Scientist: The binder covers a patch of helix, strand and loop on a DUF3846 domain-containing protein from an Oscillospiraceae bacterium. It is a nanobody, numbered sequentially along its chain.

The target is: MSKIRVLIKQPGEKARWEEIENDYKTMQQIVGGYVERIRIFSDLAILCNEEGKLRDLPYNLNVLGVDFVGTVIFVGVGRREFKNCPADVPATFRSLEVEP

The starting binder is: EVQLVESGGGLVQAGESLRLSCAASGSLSEIILMGWYRQPPGKQREGVAAIRSDGRKEYAESVKGRFAISKANAKNTVYLQMNSLRPEDTAVYYCKVKDLVPDYWGQGTQVTVSS

Structure prediction before any mutation:
Amino acid sequence: MSKIRVLIKQPGEKARWEEIENDYKTMQQIVGGYVERIRIFSDLAILCNEEGKLRDLPYNLNVLGVDFVGTVIFVGVGRREFKNCPADVPATFRSLEVEP
Amino acid sequence: EVQLVESGGGLVQAGESLRLSCAASGSLSEIILMGWYRQPPGKQREGVAAIRSDGRKEYAESVKGRFAISKANAKNTVYLQMNSLRPEDTAVYYCKVKDLVPDYWGQGTQVTVSS
Repeated sequence: MSKIRVLIKQPGEKARWEEIENDYKTMQQIVGGYVERIRIFSDLAILCNEEGKLRDLPYNLNVLGVDFVGTVIFVGVGRREFKNCPADVPATFRSLEVEP
Repeated sequence: EVQLVESGGGLVQAGESLRLSCAASGSLSEIILMGWYRQPPGKQREGVAAIRSDGRKEYAESVKGRFAISKANAKNTVYLQMNSLRPEDTAVYYCKVKDLVPDYWGQGTQVTVSS
């Protein structure tokens, strides 16, 4: 499996770039449960915990009117696989502060 | 391209059983979940049963104890055994396959339960 570069954002923390394995198990470990996929743009999705609101996970951020709770992953979207998160995502969303 | 082939629907009397199957074929990368949804007449589509890649099974409350989901990994096929059918189970049943990136849906198979 190849690694992809993603942005990880935890509640109350700045986002950070990370390289992760491009597989479901790794994404589950990061979000802490079964993964929900929310498509933001044709090339961008946010992954989050499918049961996050049920489990009362802490508020994280709002993206284009969608509220996210718990840890999220910003990933690039291909046809049948995820890919590197677009490099311009930090500039696209003003409220998304990123660690140097 | 991914194709889902559903079978096993039909007309039965209340109390009888049906077994639905759904075979997935084509370019799948990593099947996360396979399951069944249904759309009763005049109602919105609702979840019925699902089996996740780790083997965990989930059921709607209205079907617990009557329906059983299973899969044959070698065939990328999911089954729904529907026992003790009731008229309120009448619906178009849709197979769903959640792959790593996209979701796939079947065309639907009619299940009609007469009293």

Colleague: Nothing here is measured; every structure and effect on binding is a model's prediction. Initially, the binder's CDR3 runs along the target's R37, CDR1 meets the target's Y24 and R80, and CDR2 rests on the target's Y34.

Scientist: Would the binder swaps S29A/D99P/L100V/D103G be expected to raise or lower binding?

Colleague: Lower it, most likely. This mutant has no reliable pose. Before, S29 hydrogen-bonds to the target's R80 backbone, D99 and L100 bond through their backbones to its R37, and D103 forms a salt bridge with that arginine. Proline lacks a backbone NH and glycine a charge, but no single swap can be blamed.

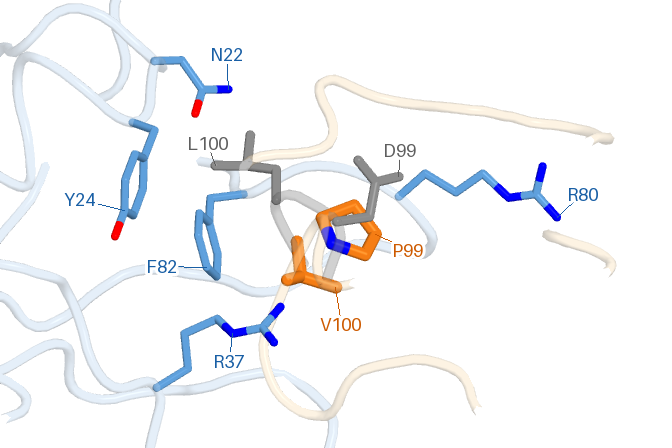
L100V/D99P overlaid on the earlier pose near target Y24, R37 and F82, with old side chains gray, new ones orange and target residues blue. Only one of the repeated predictions is pictured each time, with dashes for its possible hydrogen bonds; only those that persist from model to model count as bonds in the text.

Scientist: Is P102N, in CDR3, likely to make the binder stickier?

Colleague: Yes, likely stickier, and it becomes the current lead. Proline only grazes the target's R37, R79 and R80, whereas asparagine hydrogen-bonds to the R79 backbone. The binder's K98 also eases away from the like-charged R37. The new bond may help, as may freeing the loop from proline's rigid ring.

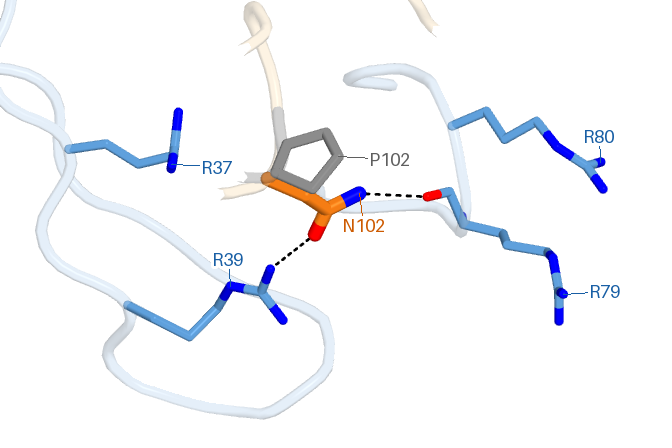
P102N beside target R37, R79 and R80.

Scientist: After D103F, next door, is the binder expected to attach better?

Colleague: No, it is predicted to attach far less well, with no dependable pose. Phenylalanine cannot replace aspartate's salt bridge to the target's R37, which suggests that this charge pair helps anchor CDR3.

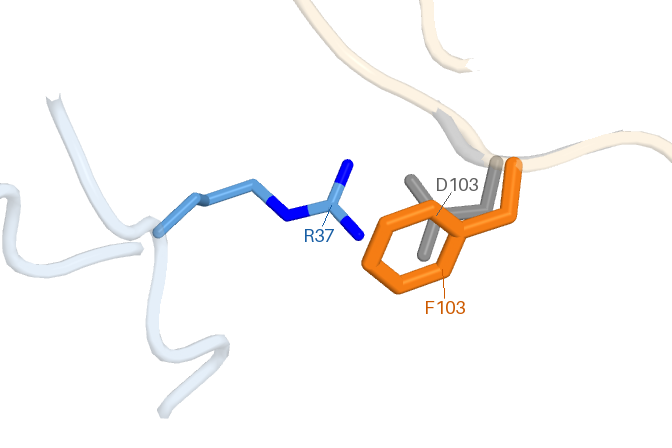
D103F beside target R37.

Scientist: Does I32Y/R52H improve on the current lead?

Colleague: No, predicted binding declines. In CDR1, Y32 keeps isoleucine's contact with the target's Y24 and adds a hydrogen bond to its R37. In CDR2, H52 still lies against the target's Y34 but loses arginine's salt bridge to E50. The binder's E58 also approaches the target's E51, acid against acid. The poorer charge matching may outweigh the added bond.

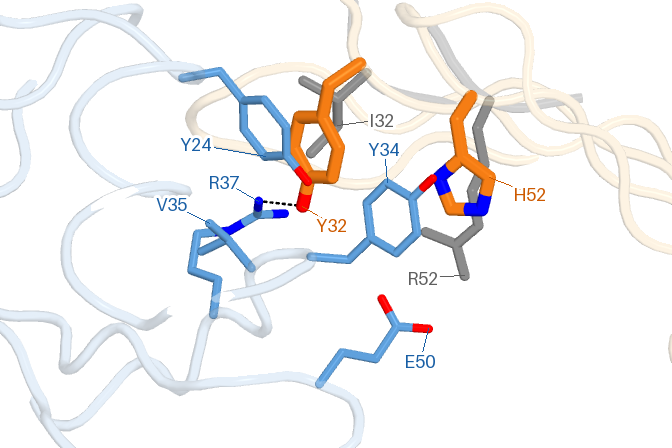
I32Y/R52H among target Y24, Y34, R37 and E50.

Scientist: Should S29R, in CDR1, bind worse than the current lead?

Colleague: Yes, worse, by prediction. Serine now scarcely reaches the target's R80, while arginine lies against it, bringing two positive groups together. The binder's E30 loses its packing and hydrogen bond with the target's Y24. Near the target's E51, the binder gains a salt bridge from R56 but a repulsion from E58. Disturbing CDR1 plausibly costs more than the new contacts return.

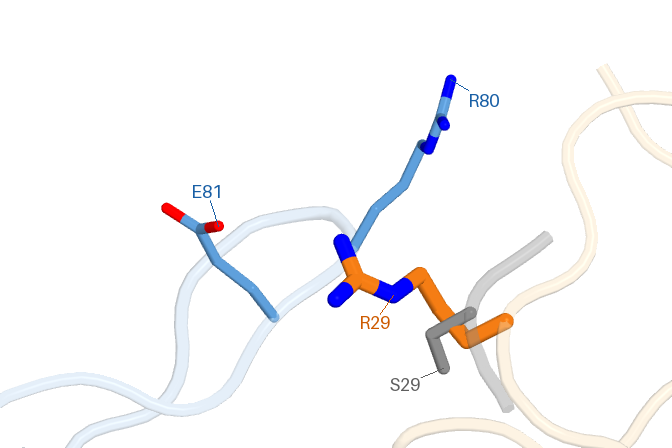
S29R beside target R80 and E81.

Scientist: Which way would D54N/D99R/L100V/D103N move predicted binding?

Colleague: Sharply down, most likely, and no convincing pose emerges. In the current lead, D54 hydrogen-bonds to the target's Y34, and L100 nestles against its Y24, M27 and F82. Valine may be too short for that pocket. The CDR3 swaps also remove two negative charges and add a positive one near the target's R37, though their effects cannot be separated.

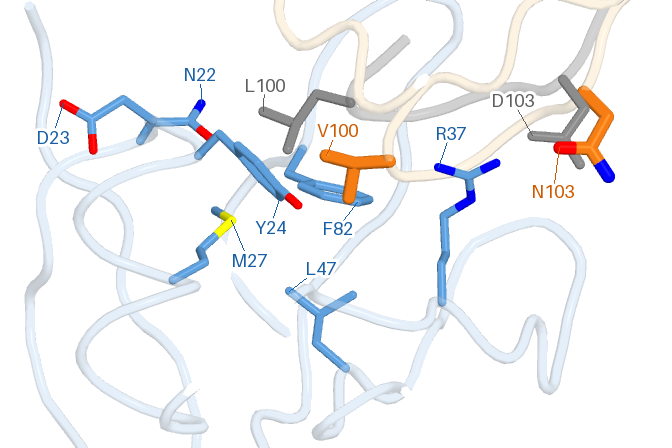
L100V/D103N overlaid on the earlier pose near target Y24, M27, R37 and F82.

Scientist: Is D99Y alone likely to be stickier?

Colleague: No, likely much less sticky, with its placement uncertain. D99 bonds to the target's R37 through its backbone, which tyrosine could also do, so the contacts don't explain this. Aspartate may help shape the loop.

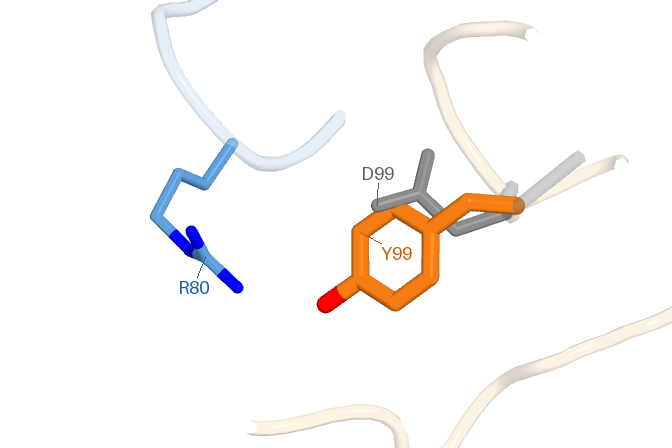
D99Y beside target R80.

Scientist: With I32W/K98Y/V101W/N102W, does the modelled binder attach better?

Colleague: No, attachment is expected to be far weaker, and the model settles on no pose. Before, I32 rests on the target's Y24, K98 brushes its R37, V101 fits against its R80, E81 and F82, and N102 bonds to its R79. Four large aromatics may overcrowd that surface.

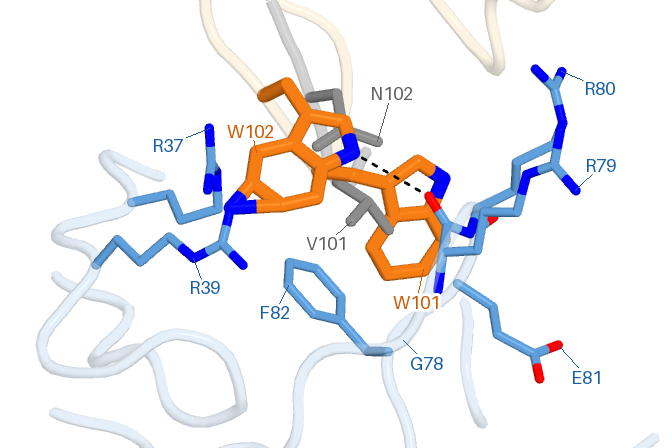
V101W/N102W among target R37, R79, R80, E81 and F82.

Scientist: Is predicted binding improved in S27Y/D54T/K98E/L100Y?

Colleague: No, computed binding drops steeply, again without a trustworthy pose. These swaps replace the side chains bonded to the target's R80 and Y34, reverse a charge near its R37, and put a bigger, more polar group in leucine's pocket. Any of them could contribute.

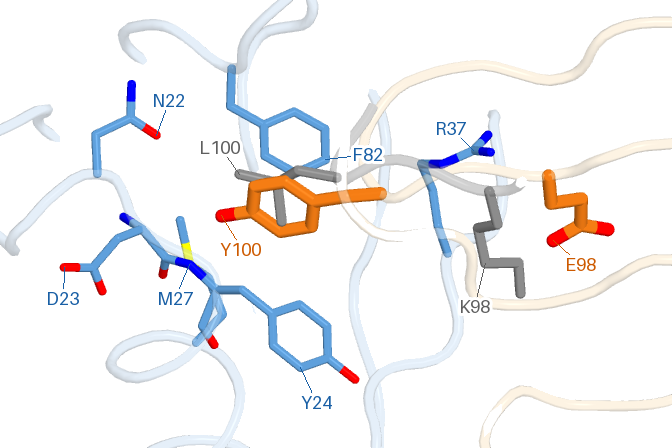
L100Y/K98E near target Y24, M27, R37 and F82.

Scientist: Should L28F/L33K, both in CDR1, bind worse?

Colleague: No, it is predicted to bind better, and it becomes the current lead. Neither leucine has a steady target contact, nor does F28. K33 just reaches the target's E50, so charge attraction may help, but such a light touch explains little and the swaps share the credit.

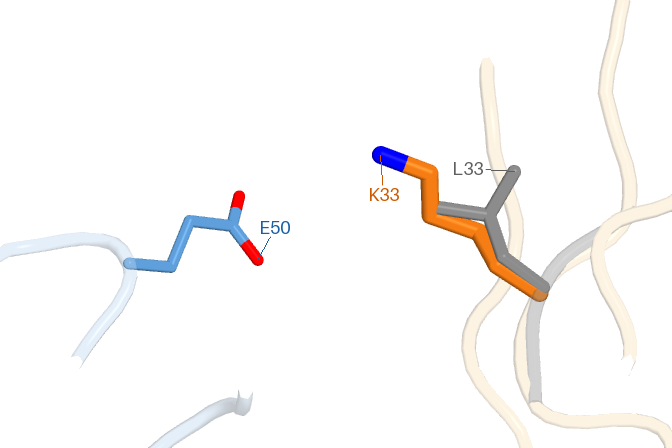
L33K beside target E50.

Scientist: Would I32T/K33L/R52Y/N102P be expected to raise or lower binding?

Colleague: Lower it greatly, most likely, with no clear pose. The mutant removes both positive side chains near the target's E50, shrinks the one on its Y24, and gives up the hydrogen bond to its R79. These losses may well add up.

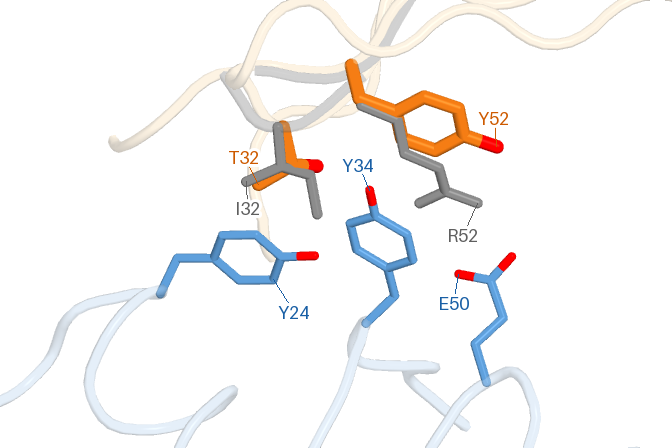
R52Y/I32T overlaid on the earlier pose near target Y24, Y34 and E50.

Scientist: Is R52H/R56V/K57T/E58K, around CDR2, likely to be stickier?

Colleague: Yes, likely stickier, so it is the current lead. H52 stays on the target's Y34 and gives up the salt bridge to E50, but the binder's K33 now supplies one. K58 pairs with the target's E51, where glutamate had no steady contact. V56 touches the target's Y34 less than arginine did, and position 57 stays uninvolved. R52H also appears in an earlier, weaker mutant, so its neighbours probably matter: here, lysines answer both acids.

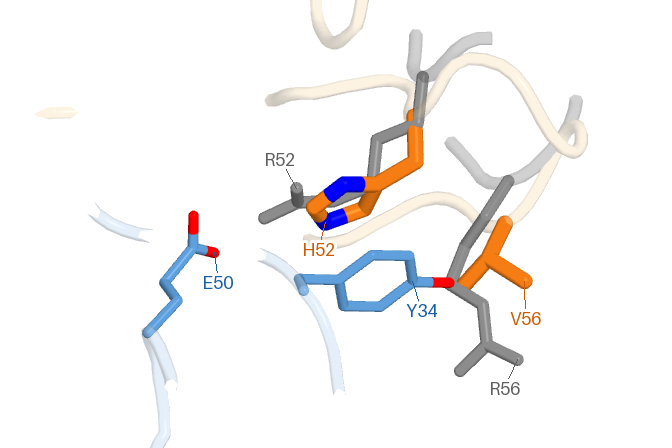
R52H/R56V beside target Y34 and E50.

Scientist: After K33L alone, is it expected to attach better?

Colleague: No, less well in the model. Lysine's salt bridge to the target's E50 disappears, and leucine makes no lasting contact. The binder's K58 picks up that acid but apparently cannot compensate. This isolates position 33 and supports a positive charge there.

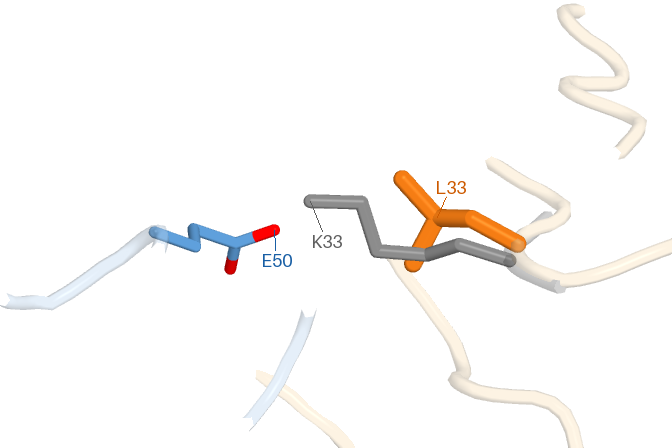
K33L beside target E50.

Scientist: Does K98E alone, in CDR3, improve computed binding?

Colleague: No, predicted binding is on a par, and K98 stays. The swap removes a repulsion with the target's R37, but glutamate finds no steady partner. The binder's H52 gains a hydrogen bond to the target's E50 and V101 reaches its V77, while E30 loses its bond to the target's Y24 and L100 leaves its M27. These changes seem to cancel.

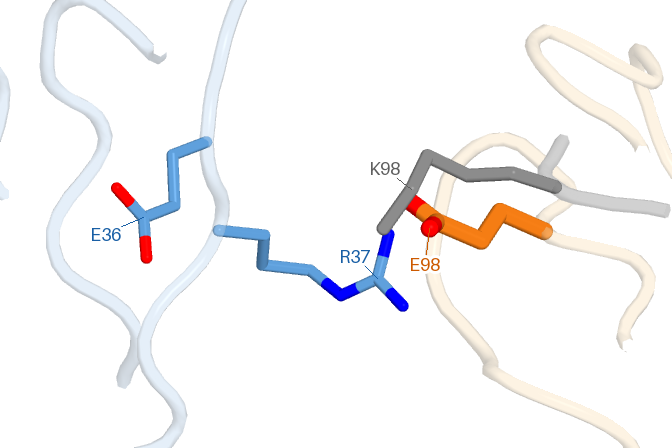
K98E beside target E36 and R37.

Scientist: Should I32M, in CDR1, bind worse than the current lead?

Colleague: No, it is expected to bind better, and it is carried forward. Methionine keeps isoleucine's contact with the target's Y24 and extends to its V35, while the binder's E30 settles against the target's D23. A longer, flexible nonpolar chain probably fills this space more fully.

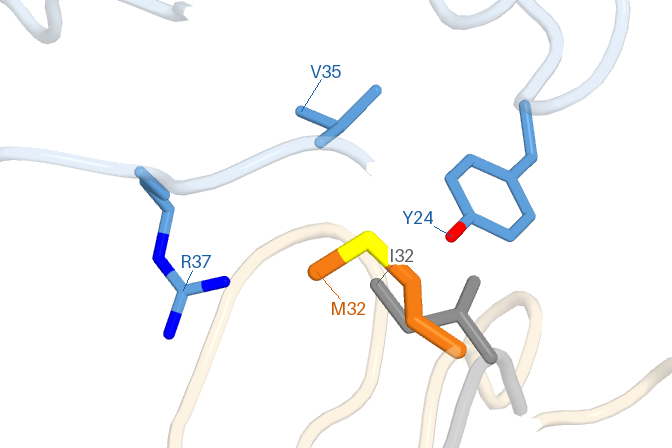
I32M among target Y24, V35 and R37.

Scientist: Would N102I, in CDR3, be predicted to raise or lower binding?

Colleague: Neither; it would likely leave binding unchanged, and N102 stays. Asparagine's hydrogen bonds to the target's R37 and R79 give way to glancing contacts. Meanwhile the binder's K98 trades its repulsion with the target's R37 for a bond to the V35 backbone and a salt bridge to E50. That may compensate, or the earlier gain here may owe more to removing proline than to adding asparagine.

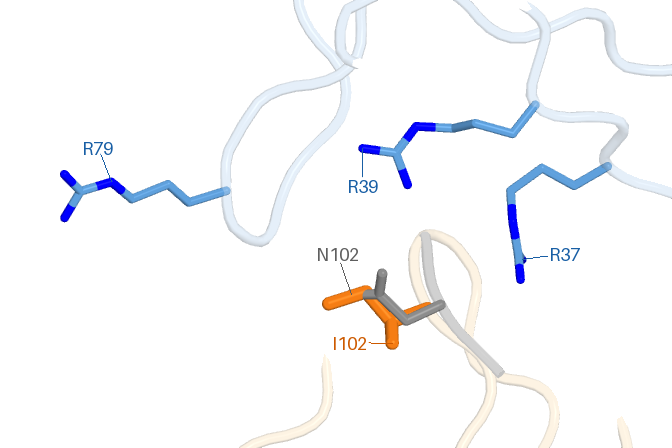
N102I beside target R37, R39 and R79.

Scientist: Which design is best overall?

Colleague: The one carrying L28F/I32M/L33K/R52H/R56V/K57T/E58K/P102N. It is predicted to bind far better than the start, with a confidently modelled interface.

Its sequence is: EVQLVESGGGLVQAGESLRLSCAASGSFSEIMKMGWYRQPPGKQREGVAAIHSDGVTKYAESVKGRFAISKANAKNTVYLQMNSLRPEDTAVYYCKVKDLVNDYWGQGTQVTVSS

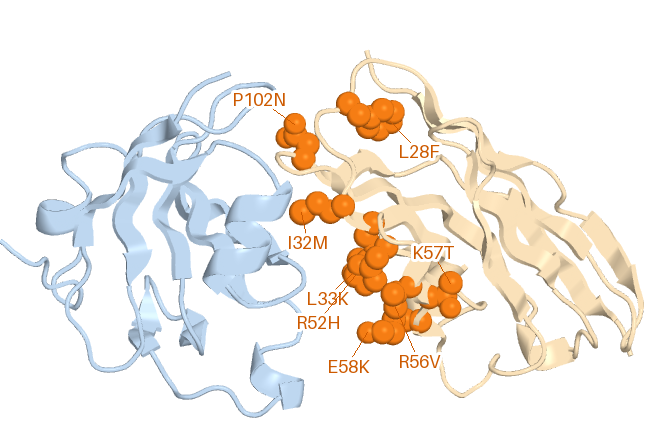
The final complex, with the target pale blue, the binder pale orange and side chains that differ from the start as orange spheres.

Scientist: So what does this target want from a binder?

Colleague: The predictions favor a CDR3 whose backbone, from D99 to N102, bonds to the target's R37, with D103 supplying a negative charge. They favor keeping aspartate at 99 and nonpolar L100 and V101 against the target's F82, although those two are never changed alone. Binder position 32 suits methionine, spanning the target's Y24 and V35, with E30 holding the Y24 backbone. The target's acidic E50 and E51 suit lysines at binder positions 33 and 58, while H52 and D54 cover its Y34.

Binder position 98 tolerates either lysine or glutamate, and 102 either asparagine or isoleucine. The predictions argue against proline at 102, arginine at 29, aromatic replacements for D99 or D103, and removing the positive charge at 33.